# Nanobody substitutions against a Bacillales immunity protein 63 domain-containing protein

The target was an immunity protein 63 domain-containing protein from Bacillales.

Target sequence, possibly a single domain: MINLQERLDRAAKINDLIKYIGEIDKNRYKPLLHSKNEEDTFTQGYFIFAENGLLYFIDSYTRKAIRPIDSARYQRDHYFSHGGNMWWLVQSFAQFIMTGKEGQLRDYKEIWGFDYETTMLVREKAKQIGFISSVDYPHHLYMNPEKRVSKIH

Starting nanobody, numbered sequentially along the chain: QVQLVESGGGVVQPGRSLRLSCAASGSILGILTMGWYRQAPGKQRELVASIYIYSTSTNYADSVKGRFTISRDNSKNTMYLQMNSLKPEDTAVYYCYALNINIYDDRYLGPEKYWGQGTQVTVSS

Backbone model:
Amino acid sequence: MINLQERLDRAAKINDLIKYIGEIDKNRYKPLLHSKNEEDTFTQGYFIFAENGLLYFIDSYTRKAIRPIDSARYQRDHYFSHGGNMWWLVQSFAQFIMTGKEGQLRDYKEIWGFDYETTMLVREKAKQIGFISSVDYPHHLYMNPEKRVSKIH
Amino acid sequence: QVQLVESGGGVVQPGRSLRLSCAASGSILGILTMGWYRQAPGKQRELVASIYIYSTSTNYADSVKGRFTISRDNSKNTMYLQMNSLKPEDTAVYYCYALNINIYDDRYLGPEKYWGQGTQVTVSS
Repeated sequence: MINLQERLDRAAKINDLIKYIGEIDKNRYKPLLHSKNEEDTFTQGYFIFAENGLLYFIDSYTRKAIRPIDSARYQRDHYFSHGGNMWWLVQSFAQFIMTGKEGQLRDYKEIWGFDYETTMLVREKAKQIGFISSVDYPHHLYMNPEKRVSKIH
Repeated sequence: QVQLVESGGGVVQPGRSLRLSCAASGSILGILTMGWYRQAPGKQRELVASIYIYSTSTNYADSVKGRFTISRDNSKNTMYLQMNSLKPEDTAVYYCYALNINIYDDRYLGPEKYWGQGTQVTVSS
């Protein structure tokens, strides 16, 4: 009983994060996060609970309602509009919504193609809503990519 | 199916306050947006305020910003409109409104709209 209200609150927080990412995202080729309020509810991917109490992710590009937890591999491979790294993020969001378990945000280039500063803005928002830990961002992820040295041979 | 029941309308003097309530029942988990519209005599129905269920956002018409506050009590599935500093121009029938998601099988079918019956608010000397 208490878990339903907590889950609704966390879903709202995650959907706010998705909307925020879409507002600062200059890369319009990633529909999960594509939205500029063309319509109030259906211009980006987001999470909702259906009448049966199950959590769904609405993929705005494919127009499919996908079970992010316990989904068949076929649904992931054919209903979700993005690749596996974005699917991993969607699953992390879903676990946070359902259980409150903190997630992780992977390398910004791997997921969204964001530059370093934009990645930090997204991470700050994720910390504010409790999705990721406020203390643990590995130092090497803050390094300027140009300073990484290819080794040798 | 969602049912919406408004209450709290009435006649008040300018400068006073009213609080409208809208209780939602039925298939409430699928509600995406709730809000209030109003219609004055001879005018078109206009949005007053809305609250998004799966977001922390709210929206207000310019004419009511700073005077009206929309809120929701999720434990009671009830939405409120606190109307302060009422003006004669706020006289209208106020309608509760909900937008509910509709999923059949694995397809999103678009939202369904639901309206309450309306409650009269009259601001006069």

All structures and substitution effects described here came from computational prediction, not measurement.

## The CDR loops on the target's strands and helices

The first variant combined Y54H, N100H and I103F. Binder Tyr54, in CDR2, lay against target Leu8, Ala11, Ile48 and Phe49, with hydrogen bonds to the Phe49 backbone and, through its own backbone, to Asn15. In CDR3, Ile103 rested on target Ala65, and Asn100 had no lasting contact. The combination was expected to reduce affinity. No reliable pose emerged, though a smaller, more polar histidine may have covered the tyrosine's hydrophobic patch less well.

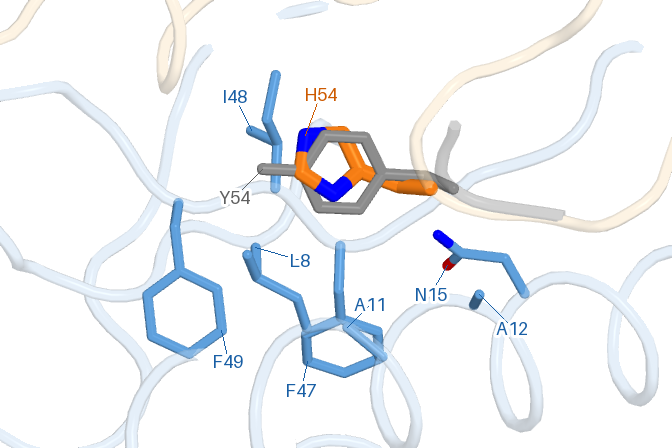
Y54H, with the old side chain in gray, the new one in orange, and target residues including Leu8, Ile48 and Phe49 in blue. Throughout, dashed lines are the polar contacts of just the one model drawn; some don't hold up in repeat predictions, and the text doesn't count them.

S55I, D106G and P111S came next. Binder Ser55 grazed target Ala12 and Asp16, binder Asp106 paired its backbone with that of target Ala65, and binder Pro111 had no consistent partner. These substitutions were expected to reduce affinity, and the nanobody could not be placed with confidence. Adding a glycine and removing a proline may have made CDR3 too flexible.

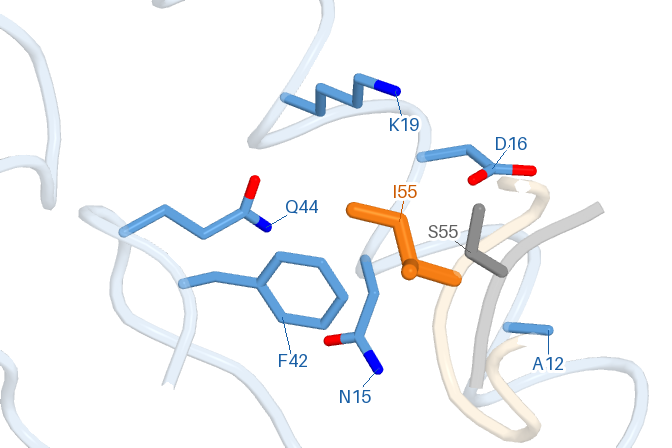
S55I beside target Ala12, Asn15, Asp16 and Gln44.

Another variant carried L32P, Y52D and Y108S. Binder Leu32 sat on target Thr41 and Phe42, while binder Tyr52 and Tyr108 only brushed target Asp40 and Arg63, respectively. A large reduction in affinity was expected. The pose was uncertain, but proline could have distorted the end of CDR1, and the new aspartate could have been repelled by target Asp40.

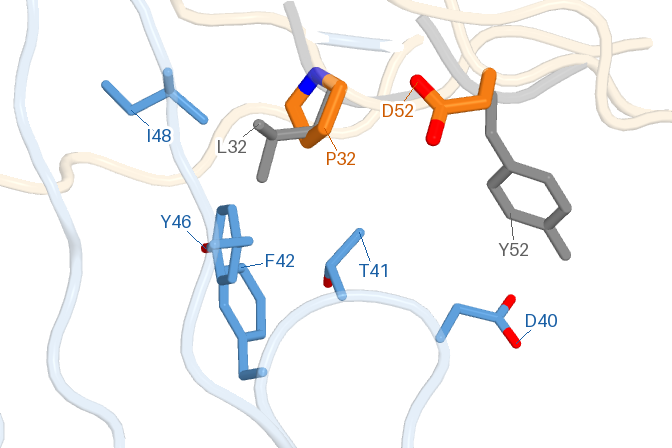
L32P and Y52D laid onto the earlier design's pose, near target Asp40, Thr41 and Phe42.

S27K and Y54V replaced binder Ser27, which touched and hydrogen-bonded to target Glu51, and the CDR2 tyrosine on the patch around target Leu8 and Phe49. Affinity was expected to stay about the same, so the starting design remained the current lead. The nanobody adopted a different pose, in which its Val54 met target Leu4, Leu8, Phe49 and Ala50 and its Lys27 found no stable partner. The new hydrophobic contacts may have offset the loss of the tyrosine.

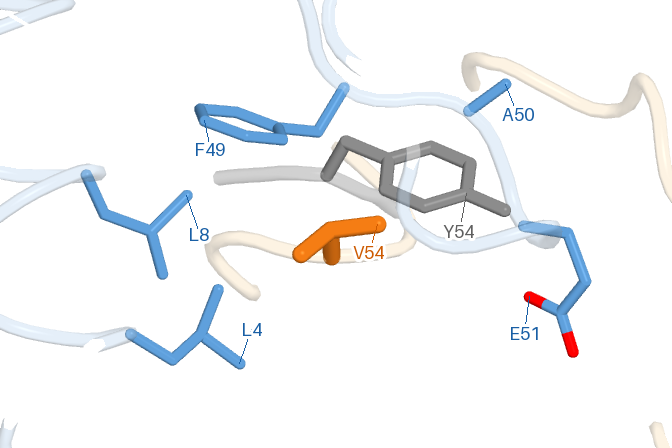
Y54V near target Leu4, Leu8, Phe49 and Ala50, with the old binder laid onto the new pose.

S27D and D106E altered the same binder serine beside target Glu51, along with the CDR3 residue whose backbone paired with target Ala65. The pair was expected to reduce affinity sharply and gave no dependable pose. Repulsion between binder Asp27 and target Glu51 was a plausible cause, although the longer side chain at 106 may also have contributed.

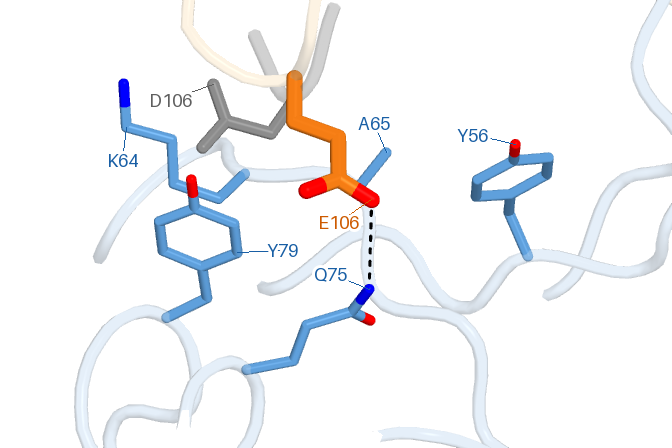
D106E with target Lys64, Ala65, Gln75 and Tyr79.

In CDR1, S27Y and G30W replaced the serine bonded to target Glu51 and a glycine that lightly touched target Phe49. This variant was expected to reduce affinity. Its placement was unresolved, but two bulky aromatic side chains may have been hard to fit so close to the target's strand.

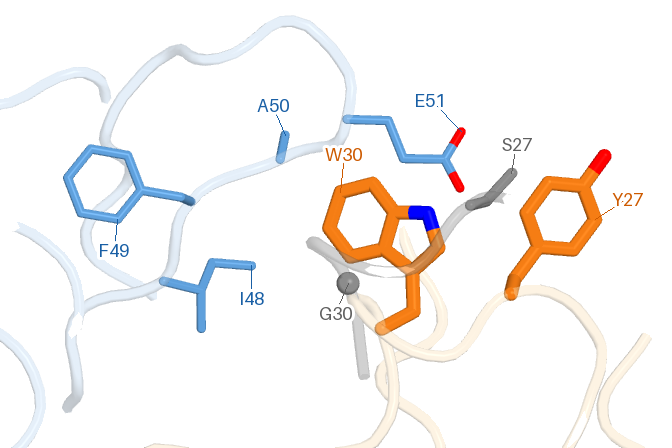
G30W and S27Y alongside target Ile48, Phe49, Ala50 and Glu51.

L29P, T56R and D106E changed one residue in each CDR. Binder Leu29 contacted target Leu4, binder Thr56 held target Asp16 through side-chain and backbone hydrogen bonds, and binder Asp106 paired with the backbone of target Ala65. The expected result was reduced affinity, again without a trustworthy pose. Arginine can pair with aspartate, but it probably could not reproduce threonine's short-range hydrogen bonding, and the other substitutions may have added to the cost.

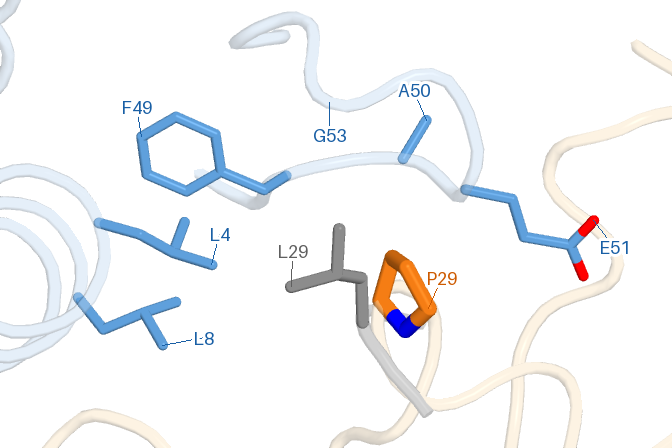
L29P laid onto the earlier design's pose, near target Leu4, Leu8 and Phe49.

## CDR3 beside target Arg63 and Lys64

Y108D was tried alone, at a binder tyrosine that only skimmed target Arg63. It was expected to enhance affinity, and the variant became the current lead. Binder Asp108 formed a salt bridge with target Lys64, and this charge pairing at a basic stretch of the target likely helped. The pose also shifted. Binder Tyr54 gained contact with target Tyr46, binder Ile101 exchanged target Ile48 for Phe42, and binder Leu29 left target Leu4. The backbone of binder Asp106 now bonded to target Lys64 instead of Ala65.

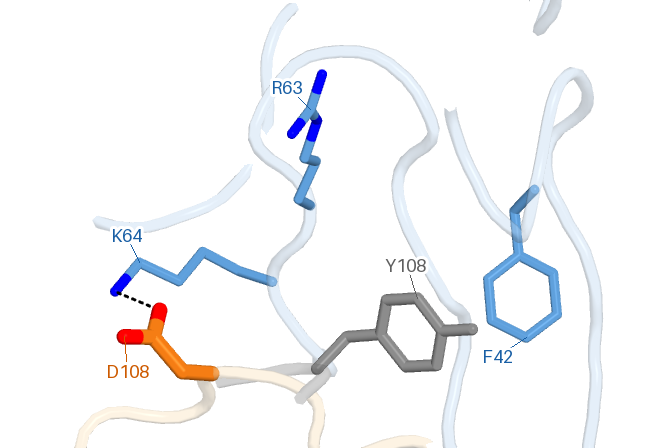
Y108D with target Phe42, Arg63 and Lys64.

L32N, S55I and R107Y were then added to the Y108D design. Binder Leu32 lay on target Phe42 and Ile48, and binder Ser55 made only glancing contacts. Binder Arg107 rested against target Lys64, Ala65 and Tyr79, pairing backbones with Ala65 and hydrogen-bonding to Gln75. Together the substitutions were expected to reduce affinity.

In a shifted pose, binder Asn32 hydrogen-bonded to target Tyr46 and binder Ile55 met target Gln44 and Tyr46, but binder Tyr107 had no persistent contact. Hydrogen bonds appeared from binder Gly30 and Asn100 to target Phe49 and Glu51, respectively, while those from binder Tyr54 and Thr56 to target Phe49 and Asp16 disappeared. The losses in CDR2 and at position 107 apparently outweighed the gains.

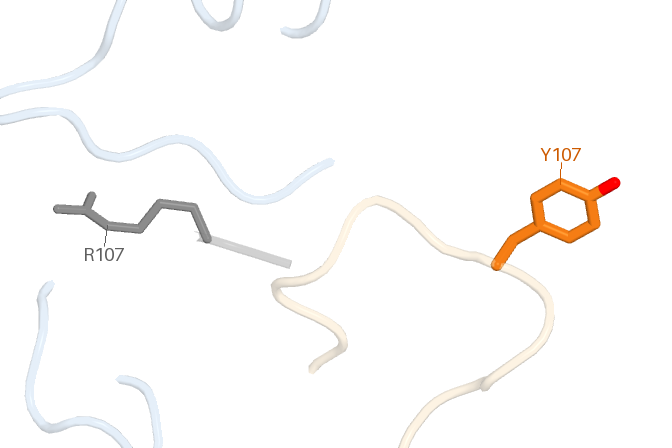
R107Y with the old binder laid onto the new pose and no target residue close enough to be drawn.

## CDR2 along the target helix around Leu8 and Asp16

Y54M replaced only the binder tyrosine, which in the current lead touched target Leu8, Tyr46, Ile48 and Phe49 and hydrogen-bonded to the Phe49 backbone. This single substitution was expected to reduce affinity greatly, and no convincing pose remained. Methionine is hydrophobic but has neither a flat ring nor a hydroxyl, suggesting that this pose needed more than a greasy side chain at 54.

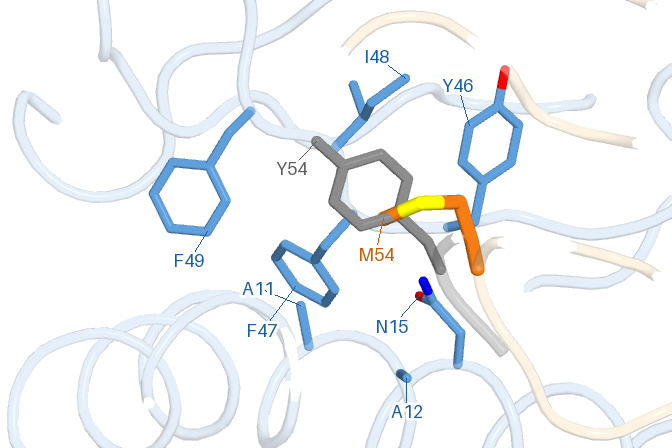
Y54M among target Asn15, Tyr46, Ile48 and Phe49.

G30A, Y54W and T56I changed that tyrosine together with binder Gly30, at the fringe of target Phe49 and Glu51, and binder Thr56, the partner of target Asp16. A steep reduction in affinity was expected. The complex was too uncertain to show why, but isoleucine lacks threonine's hydroxyl, and the larger tryptophan probably could not mimic tyrosine's bond to the target backbone.

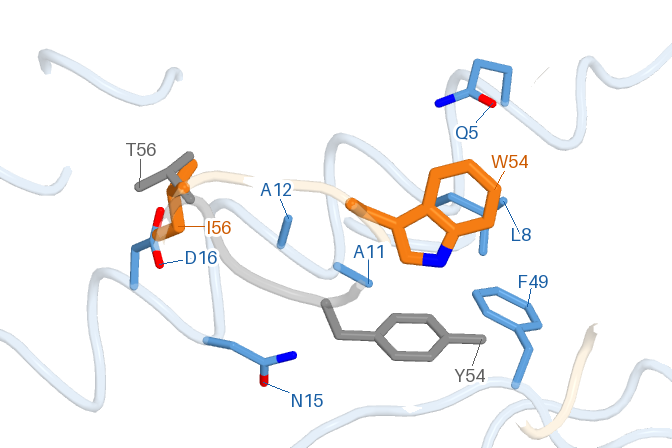
Y54W and T56I laid onto the earlier design's pose, near target Leu8, Asn15, Asp16 and Phe49.

G30R, Y54S and S55L again replaced the binder's lightly contacting Gly30 and well-packed Tyr54, this time with Ser55, which grazed target Ala12, Asp16 and Tyr46. The set was expected to reduce affinity markedly and yielded no credible pose. Serine at 54 would have offered little of the hydrophobic surface of tyrosine or valine, although its effect was not isolated.

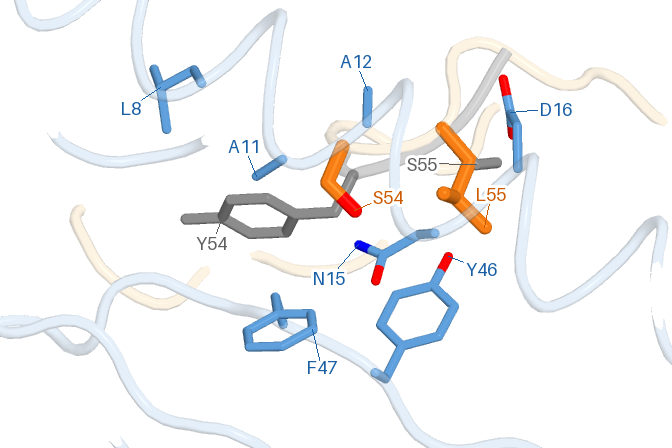
Y54S and S55L laid onto the earlier design's pose, near target Leu8, Ala12, Asn15 and Tyr46.

## CDR3 over target Phe42, Ile58 and Ala65

I103W and L109F enlarged two hydrophobic CDR3 residues. Ile103 had rested on target Tyr56 and Ala65, and Leu109 on target Phe42, Ile58 and Arg63. The variant was expected to reduce affinity. Both new rings kept those partners, with binder Trp103 adding target Ile48 and Ala50 and binder Phe109 adding target Lys64. CDR2 also gained contacts. However, binder Asp106 and Arg107 lost their hold on target Lys64, and binder Leu32 left target Ile48. The extra bulk may have come at the expense of its neighbors' fit.

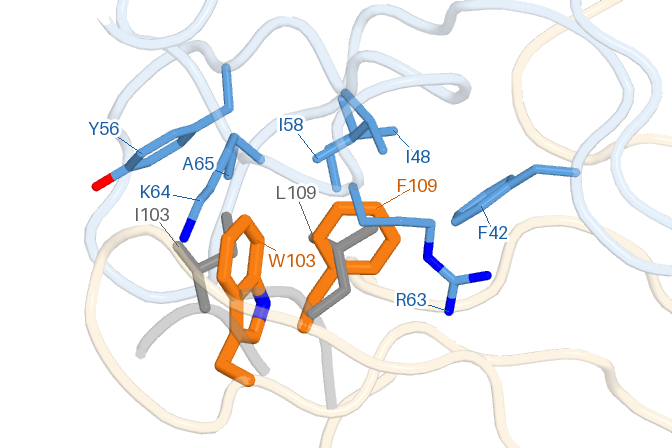
L109F and I103W with target Phe42, Ile48, Tyr56, Ile58 and Lys64.

D106S changed a binder residue whose backbone hydrogen-bonded to target Lys64. It was expected to leave affinity essentially unchanged and was not carried forward. Serine made the same backbone bond, suggesting that the aspartate's charge contributed little in this pose.

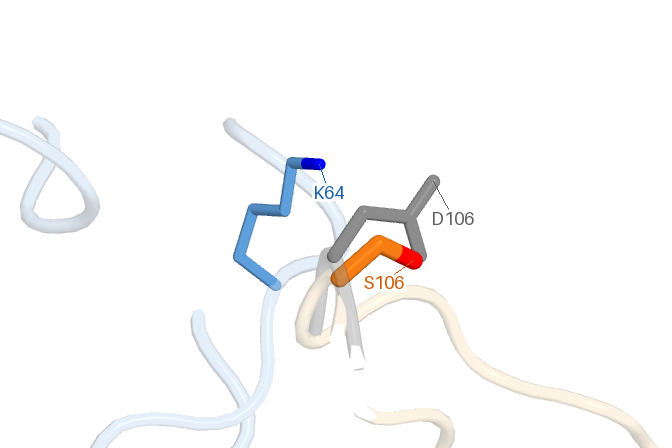
D106S beside target Lys64.

Y52E, T56G and L109R followed. Binder Tyr52 brushed target Tyr46, binder Thr56 bonded to target Asp16, and binder Leu109 covered target Phe42, Ile58 and Arg63. These changes were expected to reduce affinity substantially, and the pose became indeterminate. Glycine removed the hydroxyl at 56, while arginine may have brought an unfavorable positive charge onto a hydrophobic surface beside target Arg63.

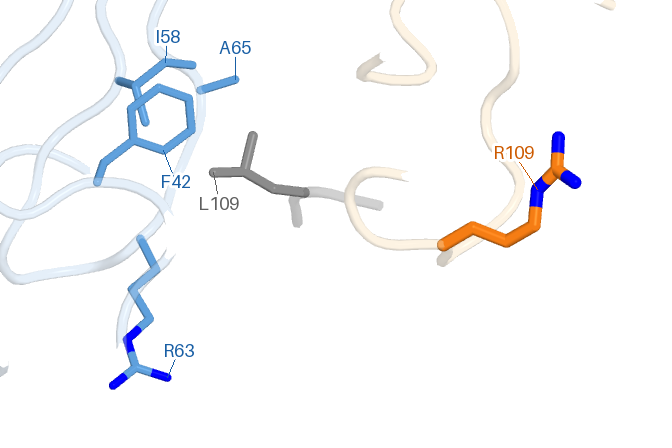
L109R laid onto the earlier design's pose, near target Phe42, Ile58 and Arg63.

## The interface edges near target Asn15 and Tyr79

G30S and S55F replaced two small binder residues with marginal contacts: Gly30 near target Phe49 and Glu51, and Ser55 near target Ala12, Asp16 and Tyr46. The pair was expected to enhance affinity greatly and joined Y108D in the current lead.

Binder Phe55 settled against target Asn15 and Gln44, whereas binder Ser30 still touched the target only lightly. Binder Leu29, Tyr54 and Ile101 regained target Leu4, Ala11 and Ile48, respectively, although other contacts lapsed, including that of binder Leu32 with target Phe42. The ring may have filled unused space better than the isoleucine or leucine in earlier combinations, and serine may have steadied CDR1. Neither substitution was tested alone.

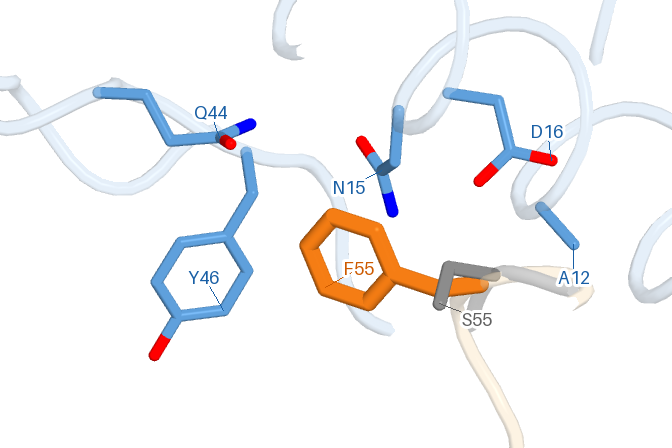
S55F with target Asn15, Asp16, Gln44 and Tyr46.

D106N, D108Y and L109I all fell in CDR3. Asp106 had a backbone hydrogen bond to target Lys64, Asp108 formed the salt bridge with that lysine, and Leu109 touched target Ile58. The variant was expected to enhance affinity and became the current lead.

Binder Asn106 bonded to the backbone of target Ala65 through both its backbone and its side chain, hydrogen-bonded to target Gln75 and Tyr79, and lay against Tyr79. The binder's restored Tyr108 covered target Ile58, Ser60 and Arg63, while its Ile109 scarcely reached Arg63. Binder Tyr52 and Phe55 gained target Phe42, and binder Arg107 gave up its backbone pairing with target Ala65. An amide can both donate and accept hydrogen bonds, which may explain the asparagine's fit. That network and the tyrosine's new packing together probably outweighed the lost salt bridge.

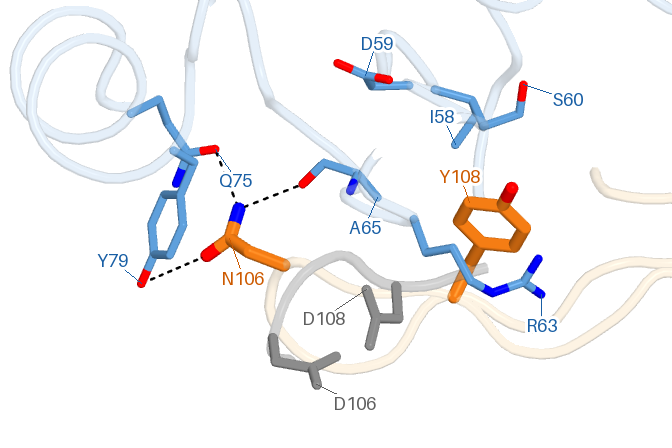
D106N and D108Y near target Ile58, Arg63, Ala65, Gln75 and Tyr79, with the old binder laid onto the new pose.

## The whole interface

The best design carried G30S, S55F, D106N and L109I, with position 108 back at its original tyrosine. Its interface was predicted with confidence, and the substitutions were together expected to enhance affinity greatly over the starting nanobody.

Final sequence: QVQLVESGGGVVQPGRSLRLSCAASGSILSILTMGWYRQAPGKQRELVASIYIYFTSTNYADSVKGRFTISRDNSKNTMYLQMNSLKPEDTAVYYCYALNINIYDNRYIGPEKYWGQGTQVTVSS

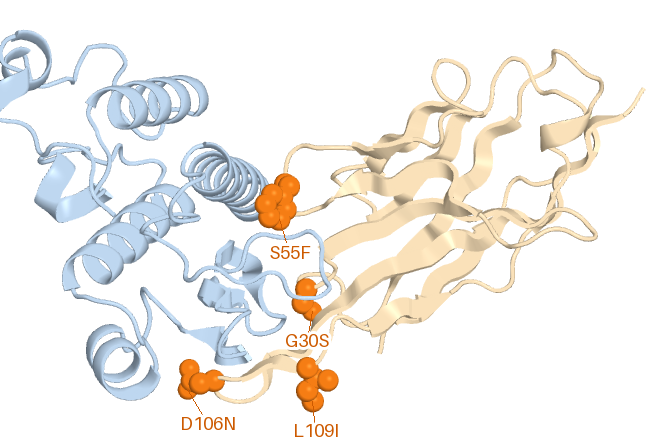
The final complex, with the target in pale blue, the binder in pale orange and side chains that differ from the start as orange spheres.

In CDR2, the predictions favored tyrosine at 54 to cover target Leu8, Ala11 and Ile48 and bond to the Phe49 backbone. They also favored threonine at 56 for target Asp16, and phenylalanine at 55, introduced with serine at 30, against target Asn15, Lys19 and Phe42. In CDR1, they favored small, uncharged residues at 27 and 30 near target Glu51, with leucines at 29 and 32 on target Leu4 and Phe42.

In CDR3, the preferred design had isoleucines at 101 and 103 over target Ile48 and Ile58, and an amide at 106 for target Ala65, Gln75 and Tyr79. Position 108 appeared to depend on its neighbors: aspartate was favored in the original loop, while tyrosine fitted alongside Asn106 and Ile109.

The predictions argued most directly against methionine at 54. Evidence from combined substitutions also suggested avoiding prolines in CDR1, acidic residues at 27 or 52, bulky residues at 30, aromatic rings at 103, arginine at 109 and loss of the hydroxyl at 56.